Target, a bacterial HTH cro/C1-type domain-containing protein: MITELNNKQQSKADKELAAYRLRQARIDAGYPTANHASVSFGWSIKTYLQHEEAKRPFNAETALKYSKAFKVSSVWLLGGNADV

Starting antibody Fv: VH: DVQLQESGPSLVKPSQTLSLTCSVTGDSVSSRWWSWIRKFPGNRLEYMGYVLKNGDTYYNPSLKSRISITRDTSKNQYYLDLNSVTTEDTATYYCANSSYDYWGQGTLVTVSA VL: DIVLTQSPATLSVTPGNSVSLSCRASQSISRELHWYQQKSHESPRLLIKYASERASGIPSRFRGRGRGTRFRLSINSVETEDFGMYFCQQIYDNPITFGGGTKLEIK

In silico complex, binder last:
């Protein structure tokens, strides 16, 4: 019971951290609007904004896509501590 | 602490070029992207454009290619040039950073014959 | 261009009372909306980022909400320093646009 609640709280925190880092990476990469970024890279803006809003987590394949676009580590983007 | 300050003429004649400077302290012009925004009489705000870290620019189409935003990284400044001004370009001009939490104090530019 | 319509144009309030300001977008902009305060002879001050995130140093009496096309800024227990202009800004698409503003004035 307590472990289950802690896992849910940690998973929510992980999703929110990834969403926060994604937004910061976009802004720092020079994309002031989400539509500009999405059009530039051929992404669905609806899906992209769900990731930035922490409505949906994004997986490692998607993180790699974002990391190449915004020139950040995909591991860092997903909440990791190391920049490789 | 980041500070931005606009400078330039307060009076420009119609058909001339309006040129403004934004001086940045507390951050590097080359490490961020930077904006120009203006406020007309009657409290209407217009986003004019921005310059990115790599030097690429975006300009509001409403300005019909009259606008140029450039920078000088050695002086830590970026610039606004607005060509062929009319009295309708009378406004207070602001520079702002990429997250909009730092703005210059604004400079009123009047376009009058 | 995405049009932001702010209402009311002017809102009169007695200090201590609460108010709510409206911003409506001509198309869905998700949560890509900022709110600013601008007092006479001052620069705009960022209040709320991304519809609901208070900017650094903004008192908790300022609260934003909304998604899609309808957004509101609430000010609980208005203080005398809160009077001035309020603008919404969309950062969903270029050109970035602002609303026409709401003037908050003393009743």
């Amino acid at each position: 019971m307590i472990t289950e609640l802690n896992n849910k709280q940690q998973s929510k925190a992980d999703k929110e951290l990834a969403a926060y880092r994604l937004r910061q990476a976009r802004i720092d990469a020079g994309y002031p609007t989400a539509n500009h970024a999405s059009v530039s890279f051929g992404w669905s803006i609806k899906t992209y904004l769900q990731h930035e809003e922490a409505k949906r987590p994004f997986n490692a394949e998607t993180a790699l896509k974002y990391s190449k676009a915004f020139k950040v580590s995909s591991v860092w983007l997903l909440g990791g501590n190391a920049d490789v | 602490d980041v500070q931005l300050q606009e400078s330039g003429p307060s009076l420009v004649k119609p058909s001339q070029t309006l040129s403004l400077t934004c001086s940045v302290t507390g951050d590097s012009v080359s490490s961020r992207w930077w904006s120009w925004i203006r406020k007309f009489p009657g409290n209407r705000l217009e986003y004019m454009g921005y310059v990115l870290k790599n030097g690429d620019t975006y300009y509001n189409p409403s300005l019909k290619s009259r606008i140029s935003i450039t920078r000088d990284t050695s002086k830590n400044q970026y610039y606004l040039d607005l060509n062929s001004v009319t009295t309708e370009d009378t406004a207070t001009y602001y520079c702002a950073n990429s997250s909009y939490d730092y703005w210059g104090q604004g400079t009123l530019v009047t376009v009058s014959a | 261009d995405i049009v932001l319509t702010q209402s009311p144009a002017t809102l009169s309030v007695t200090p201590g009372n609460s108010v709510s300001l409206s911003c409506r977008a001509s198309q869905s902009i998700s949560r890509e909306l900022h709110w600013y305060q601008q007092k006479s002879h001052e620069s705009p001050r960022l209040l709320i980022k991304y519809a609901s995130e208070r900017a650094s140093g903004i008192p908790s009496r300022f609260r934003g909400r909304g998604r899609g096309t309808r957004f509101r800024l609430s000010i609980n227990s208005v203080e005398t320093e809160d009077f001035g202009m309020y603008f919404c800004q969309q950062i969903y698409d270029n050109p970035i646009t602002f609303g026409g503003g709401t003037k908050l004035e003393i009743k």

The site combined helical and loop residues of the target. The heavy-chain loops covered I27, D28, G30 and P32. The light-chain loops met R23 and R26, the stretch from T33 to N35, and a helical face carrying I45, L49, E52 and E53. Numbering is sequential along each chain and follows no antibody scheme. All structures and binding outcomes here were predicted by modelling, and none was measured.

The first step was light-chain E32R. E32 had formed a salt bridge with target R26 and rested against L49, close to the acidic E52 and E53. With E32R in place, predicted binding fell far below that of the starting design, which remained the running best. The variant could not be placed reliably on the target. A long cation beside R26 probably cost more than the nearby glutamates could repay.

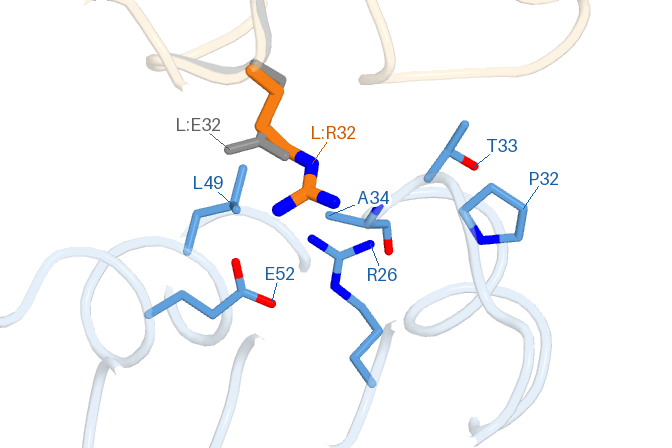
Light-chain E32R laid onto the earlier pose near target R26, L49 and E52, with the old side chain gray, the new one orange and target residues blue. In every panel, a dashed line is a polar contact in that particular model; the description keeps to bonds found in a majority of the models.

Next came light-chain Y50N, at a CDR-L2 tyrosine that lay against target R23. The predicted consequence was much weaker binding, and the mutation was dropped. No dependable pose emerged. An aromatic ring offers arginine a broad face to lie on, which the small asparagine presumably could not replace.

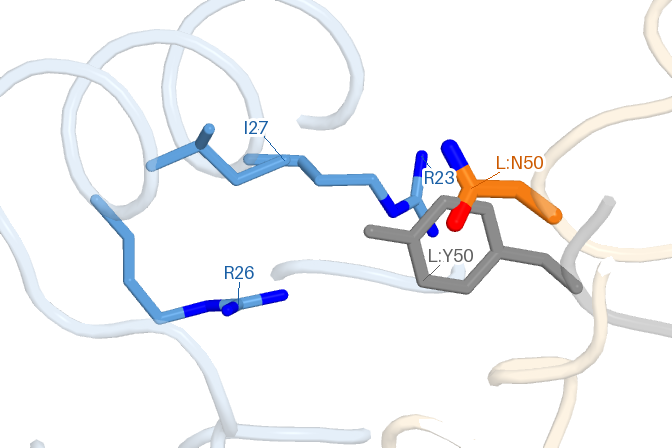
Light-chain Y50N with target R23, R26 and I27.

Light-chain D93S changed a CDR-L3 aspartate that touched and hydrogen-bonded to target N35. The variant's predicted binding far outperformed the running best, and D93S was carried forward. Serine still touched N35 but lacked the hydrogen bond, so the contacts alone did not explain the gain. Perhaps the carboxylate had cost more to strip of water than its bond returned.

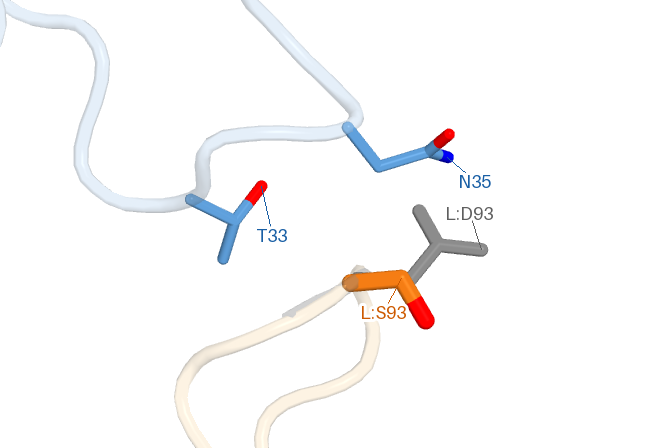
Light-chain D93S with target T33 and N35.

Light-chain Y92H followed. Y92 had made a backbone-to-backbone hydrogen bond with target N35 while its ring covered I45 and L49. Modelled binding strength seemed far lower than for the running best, which was retained. Histidine kept the backbone bond and I45 but lost L49, and the reduced hydrophobic cover may have mattered in this setting.

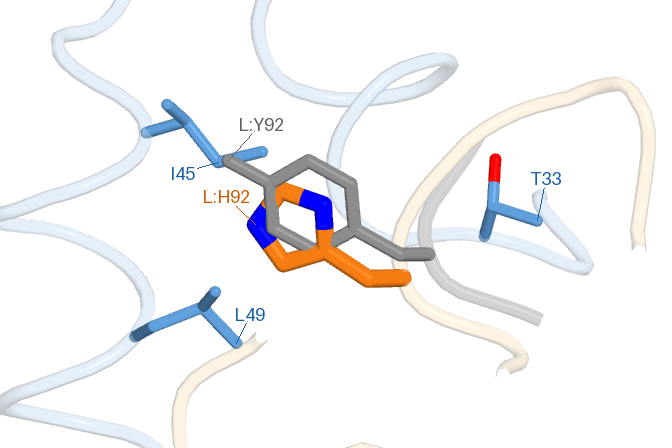
Light-chain Y92H with target T33, I45 and L49.

The next step combined light-chain S30L, Y50F and S93G. S30 had hydrogen-bonded to target E53, Y50 lay against R23, and S93 touched N35. Grafting these onto the running best greatly loosened its predicted grip, and none was kept. The model found no convincing placement. Three hydroxyls had gone at once, so no single mutation could be blamed.

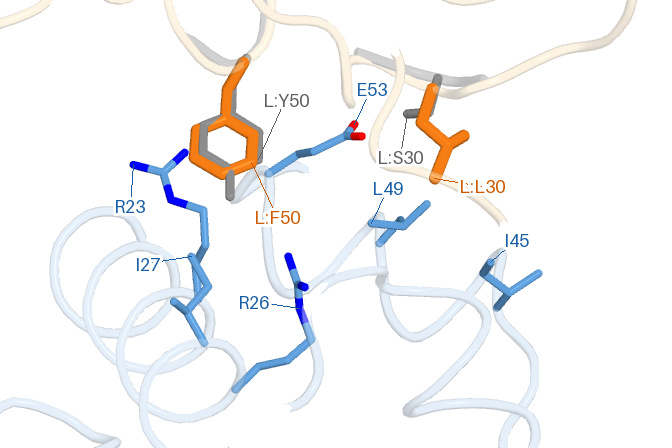
Light-chain Y50F and S30L laid onto the earlier pose near target R23, R26, L49 and E53.

Light-chain Y50D put an acid in place of the ring against target R23. With it in place, computed binding fell sharply, and tyrosine stayed. The pose was again uncertain. As with asparagine, the lost ring was the likely cause, and a charge opposite to the arginine's did not make up for it.

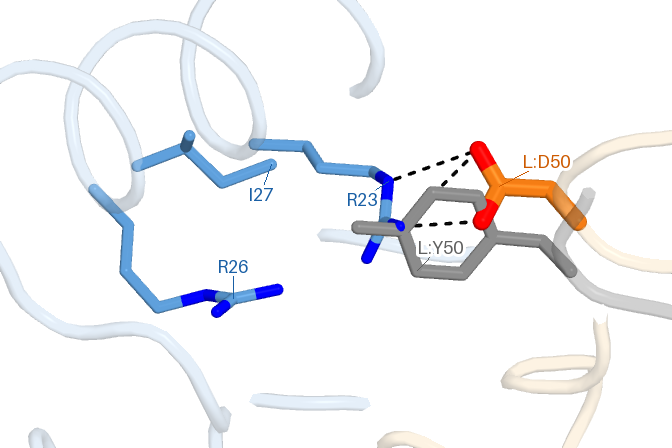
Light-chain Y50D with target R23, R26 and I27.

Light-chain E32Q neutralized the glutamate that paired with target R26 and sat by L49, E52 and E53. The binder was predicted to outbind the running best by a wide margin, and it took over that role. Glutamine gave up the salt bridge, kept L49 and hydrogen-bonded to E53, while the light-chain R31 backbone gained its own bond to E53. With both charges present on this patch, a neutral amide probably escaped the repulsion that glutamate and arginine each faced.

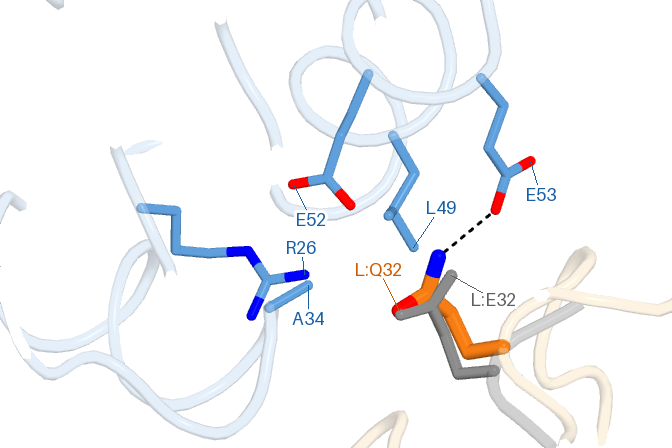
Light-chain E32Q with target R26, L49, E52 and E53.

Heavy-chain W33F was then joined with light-chain A55V and Y92H. W33 had hydrogen-bonded to the target I27 backbone and lain over G30 and P32. A55 had no lasting contact, and Y92 met N35, I45 and L49. Predicted binding improved, and all three were carried forward. F33 rested on I27 and P32 without the hydrogen bond, and V55 stayed clear of the target. H92 touched I45 and made backbone bonds with both A34 and N35, while light-chain S30 picked up L49. That cover may have helped accommodate a histidine that had fared badly earlier, but no mutation could be credited individually.

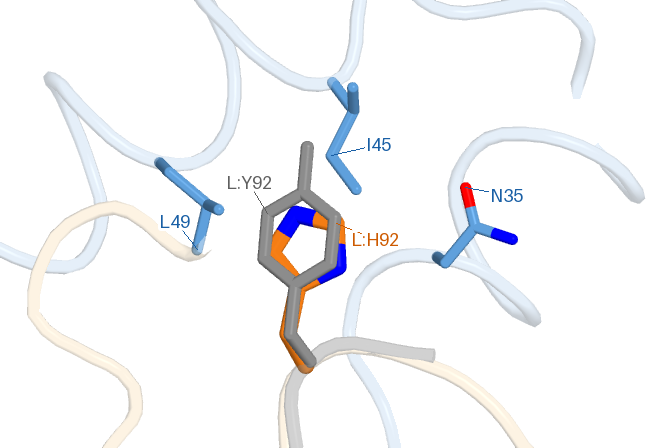
Light-chain Y92H with target N35, I45 and L49.

Heavy-chain F33D came with light-chain N94F and I96L. F33 had covered target I27 and P32, N94 only grazed T33 and H36, and I96 leaned on T33. The variant's modelled binding fell far short of the running best, and it was set aside. It had no trustworthy pose. An acid on the nonpolar I27 and P32 surface was a plausible culprit, though it was not tested alone.

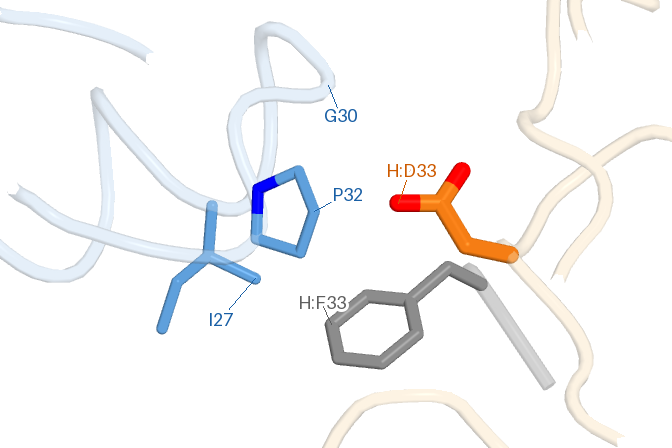
Heavy-chain F33D with target I27, G30 and P32.

Light-chain Y50F, now by itself, removed only the hydroxyl from the ring against target R23. Predicted binding strength seemed lower than for the running best, so Y50 was kept. Phenylalanine still lay against R23, and the loss was milder than with asparagine or aspartate. This suggested that the ring did much of the work and the hydroxyl added something the contacts did not reveal.

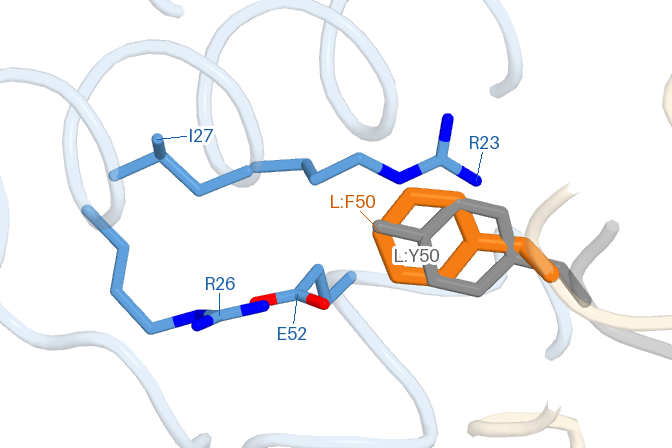
Light-chain Y50F with target R23, R26, I27 and E52.

The following step made heavy-chain F33W with light-chain H92Y and P95D. F33 had met target I27 and P32, H92 met A34, N35 and I45, and P95 had no regular partner. Grafting them onto the running best loosened its predicted grip, and they were discarded. W33 spread across I27, G30, Y31 and P32, and light-chain Y50 gained a hydrogen bond to R26. However, Y92 touched only L49, light-chain S93 left N35, and D95 found no partner. Losing the proline may have reshaped CDR-L3 and undone its backbone bonds, although the effects could not be separated.

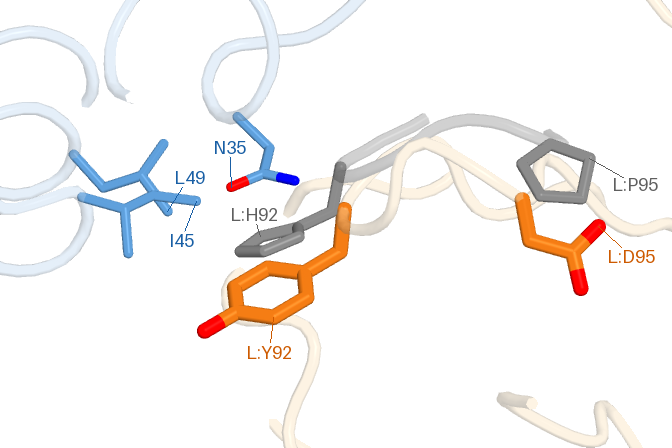
Light-chain H92Y and P95D with target N35, I45 and L49.

Heavy-chain F33W and light-chain H92Y were next combined with light-chain S93D, restoring three starting residues where the running best met target I27, P32, A34, N35 and I45. With these in place, computed binding fell, and the running best stood. W33 regained its bond to the I27 backbone, Y92 its L49 contact, and D93 its bond to N35. The backbone bond to A34 and the contact between light-chain S30 and L49 were lost. The aspartate was a reasonable suspect, since replacing it alone had helped earlier.

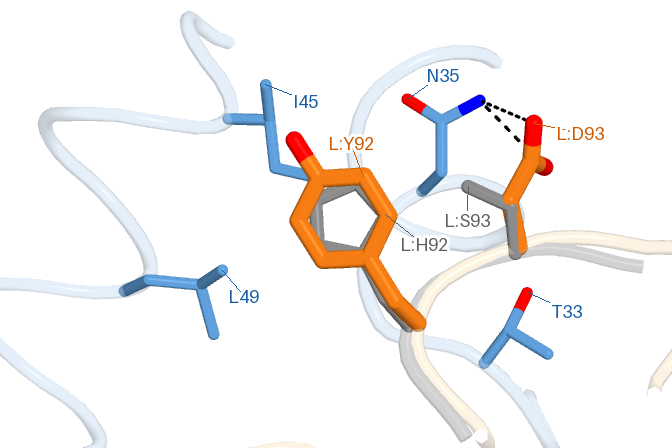
Light-chain H92Y and S93D with target T33, N35, I45 and L49.

Light-chain E53P removed a CDR-L2 salt bridge with target R23. The binder was predicted roughly to match the running best, and the mutation was not adopted. Proline made no sustained contact, while light-chain Q32 gained a hydrogen bond to target E52. Either the salt bridge contributed little or the new bond offset its loss.

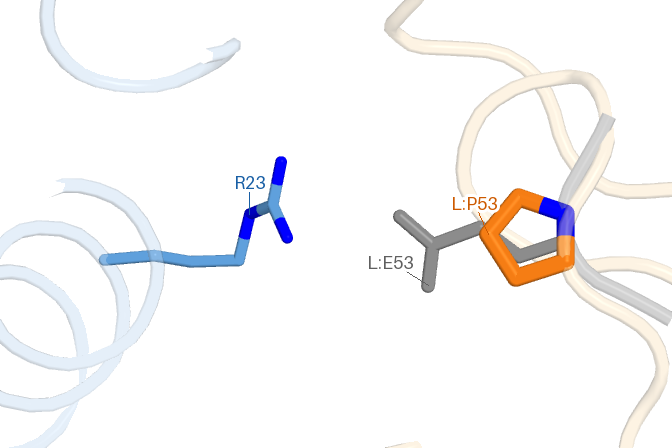
Light-chain E53P with target R23.

Heavy-chain Y50K was tried with light-chain E53G and S93G. The old residues had rested on target P32, paired with R23 and touched N35, respectively. The predicted consequence was much poorer binding, and nothing was retained. The complex could not be modelled with confidence. Lysine was probably a poor partner for the proline ring, and the two glycines may also have made their loops more mobile.

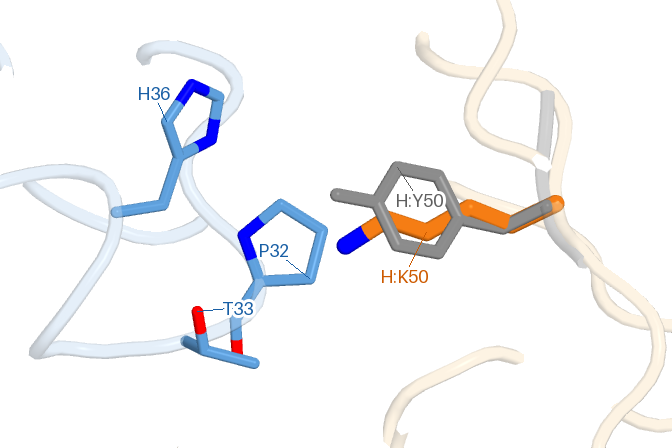
Heavy-chain Y50K laid onto the earlier pose near target P32, T33 and H36.

Light-chain R31H, Q32Y and S93H formed the next step. R31 and Q32 had both hydrogen-bonded to target E53, Q32 also met L49, and S93 touched N35. The variant's predicted binding greatly underperformed the running best, and it was dropped. No reliable pose was found. The three rings may have crowded the interface or disrupted the bonds around E53.

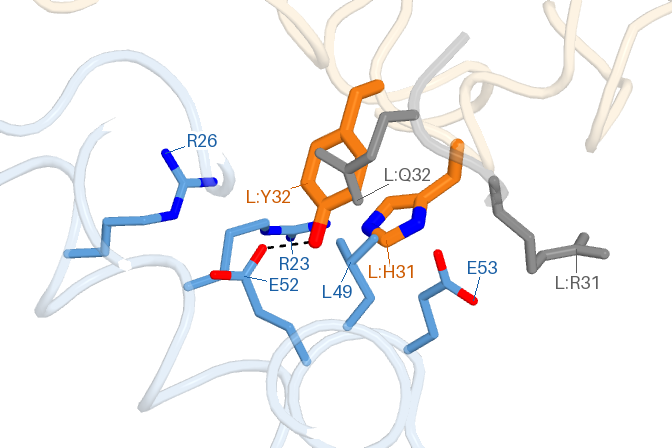
Light-chain Q32Y and R31H with target R23, R26, L49, E52 and E53.

Heavy-chain Y50I came with light-chain S93H and N94S. Y50 had lain on target P32, S93 touched N35, and N94 brushed T33 and H36. Modelled binding strength seemed far lower than for the running best, which stayed. Isoleucine still reached P32, but neither H93 nor S94 held a contact. Light-chain H92 lost its backbone bond to N35, light-chain S30 left L49, and heavy-chain Y58 met H36. The Fv appeared to have shifted, though the responsible mutation was unclear.

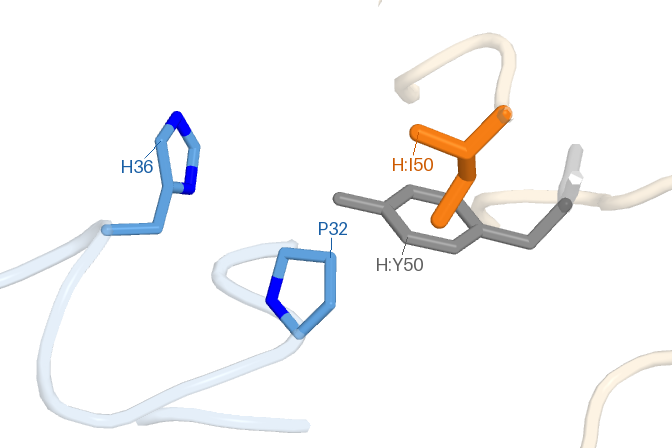
Heavy-chain Y50I with target P32 and H36.

Heavy-chain Y50D changed only the tyrosine over target P32. Grafting it onto the running best greatly loosened the predicted grip, and it was not kept. Aspartate left P32 and merely grazed H36. Heavy-chain L52 lost G30, light-chain S30 lost L49, and light-chain H92 lost its bond to N35. The same losses had accompanied isoleucine, suggesting that the tyrosine ring on P32 helped seat both chains.

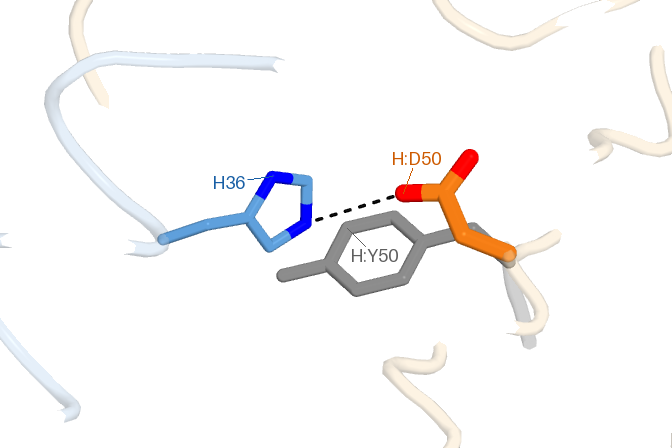
Heavy-chain Y50D near target H36, with the old binder laid onto the new pose.

Heavy-chain Y50S and K53R were combined with light-chain Y50E. The two tyrosines had covered target P32 and R23, and K53 hydrogen-bonded to the D28 backbone. With these in place, predicted binding fell steeply, and the running best was unchanged. R53 preserved the D28 bond, but S50 lost touch with the target as heavy-chain Y58 met P32 and T33. Light-chain E50 still touched R23 but sat near the like charges of target E52 and E53. Removing both rings probably hurt, consistent with the single mutations at each position.

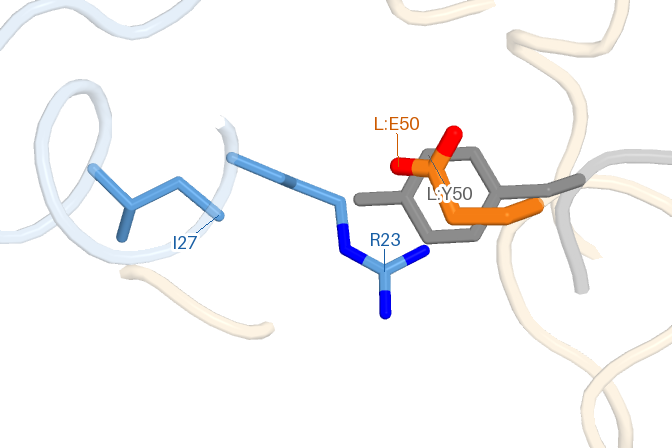
Light-chain Y50E with target R23 and I27.

The overall best design carried heavy-chain W33F and light-chain E32Q, A55V, Y92H and D93S. It had a confidently modelled interface and was predicted to bind far better than the start.

Final sequence: VH: DVQLQESGPSLVKPSQTLSLTCSVTGDSVSSRFWSWIRKFPGNRLEYMGYVLKNGDTYYNPSLKSRISITRDTSKNQYYLDLNSVTTEDTATYYCANSSYDYWGQGTLVTVSA VL: DIVLTQSPATLSVTPGNSVSLSCRASQSISRQLHWYQQKSHESPRLLIKYASERVSGIPSRFRGRGRGTRFRLSINSVETEDFGMYFCQQIHSNPITFGGGTKLEIK

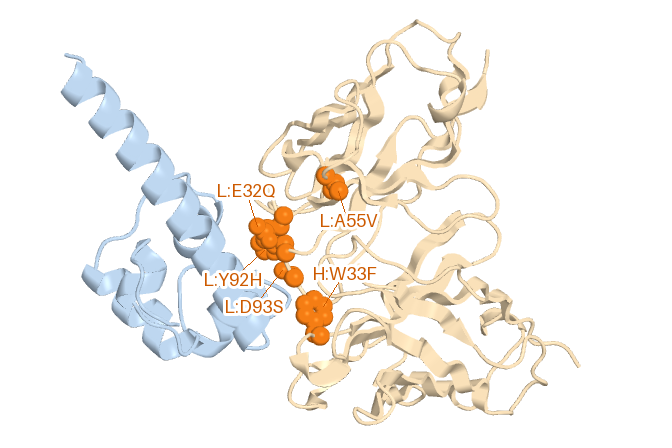
The whole final complex, with the target pale blue, the binder pale orange and side chains that differ from the start as orange spheres.

The predictions favored tyrosine at both position 50s, the heavy-chain one on target P32 and the light-chain one against R23. They also favored neutral polar residues at two light-chain sites: glutamine at 32, touching L49 and bonding to E53 amid mixed charges, and a small serine at 93 beside N35. An aromatic at heavy-chain 33 over I27 and P32, and backbone bonds from light-chain 92 to A34 and N35, completed the favored interface, although phenylalanine and histidine there won only as part of a combination.

The predictions disfavored small or charged replacements for either tyrosine, either charge at light-chain 32, and aspartate at light-chain 93. Preserving ring contacts and avoiding nearby like charges appeared to matter more to this target than holding on to every salt bridge.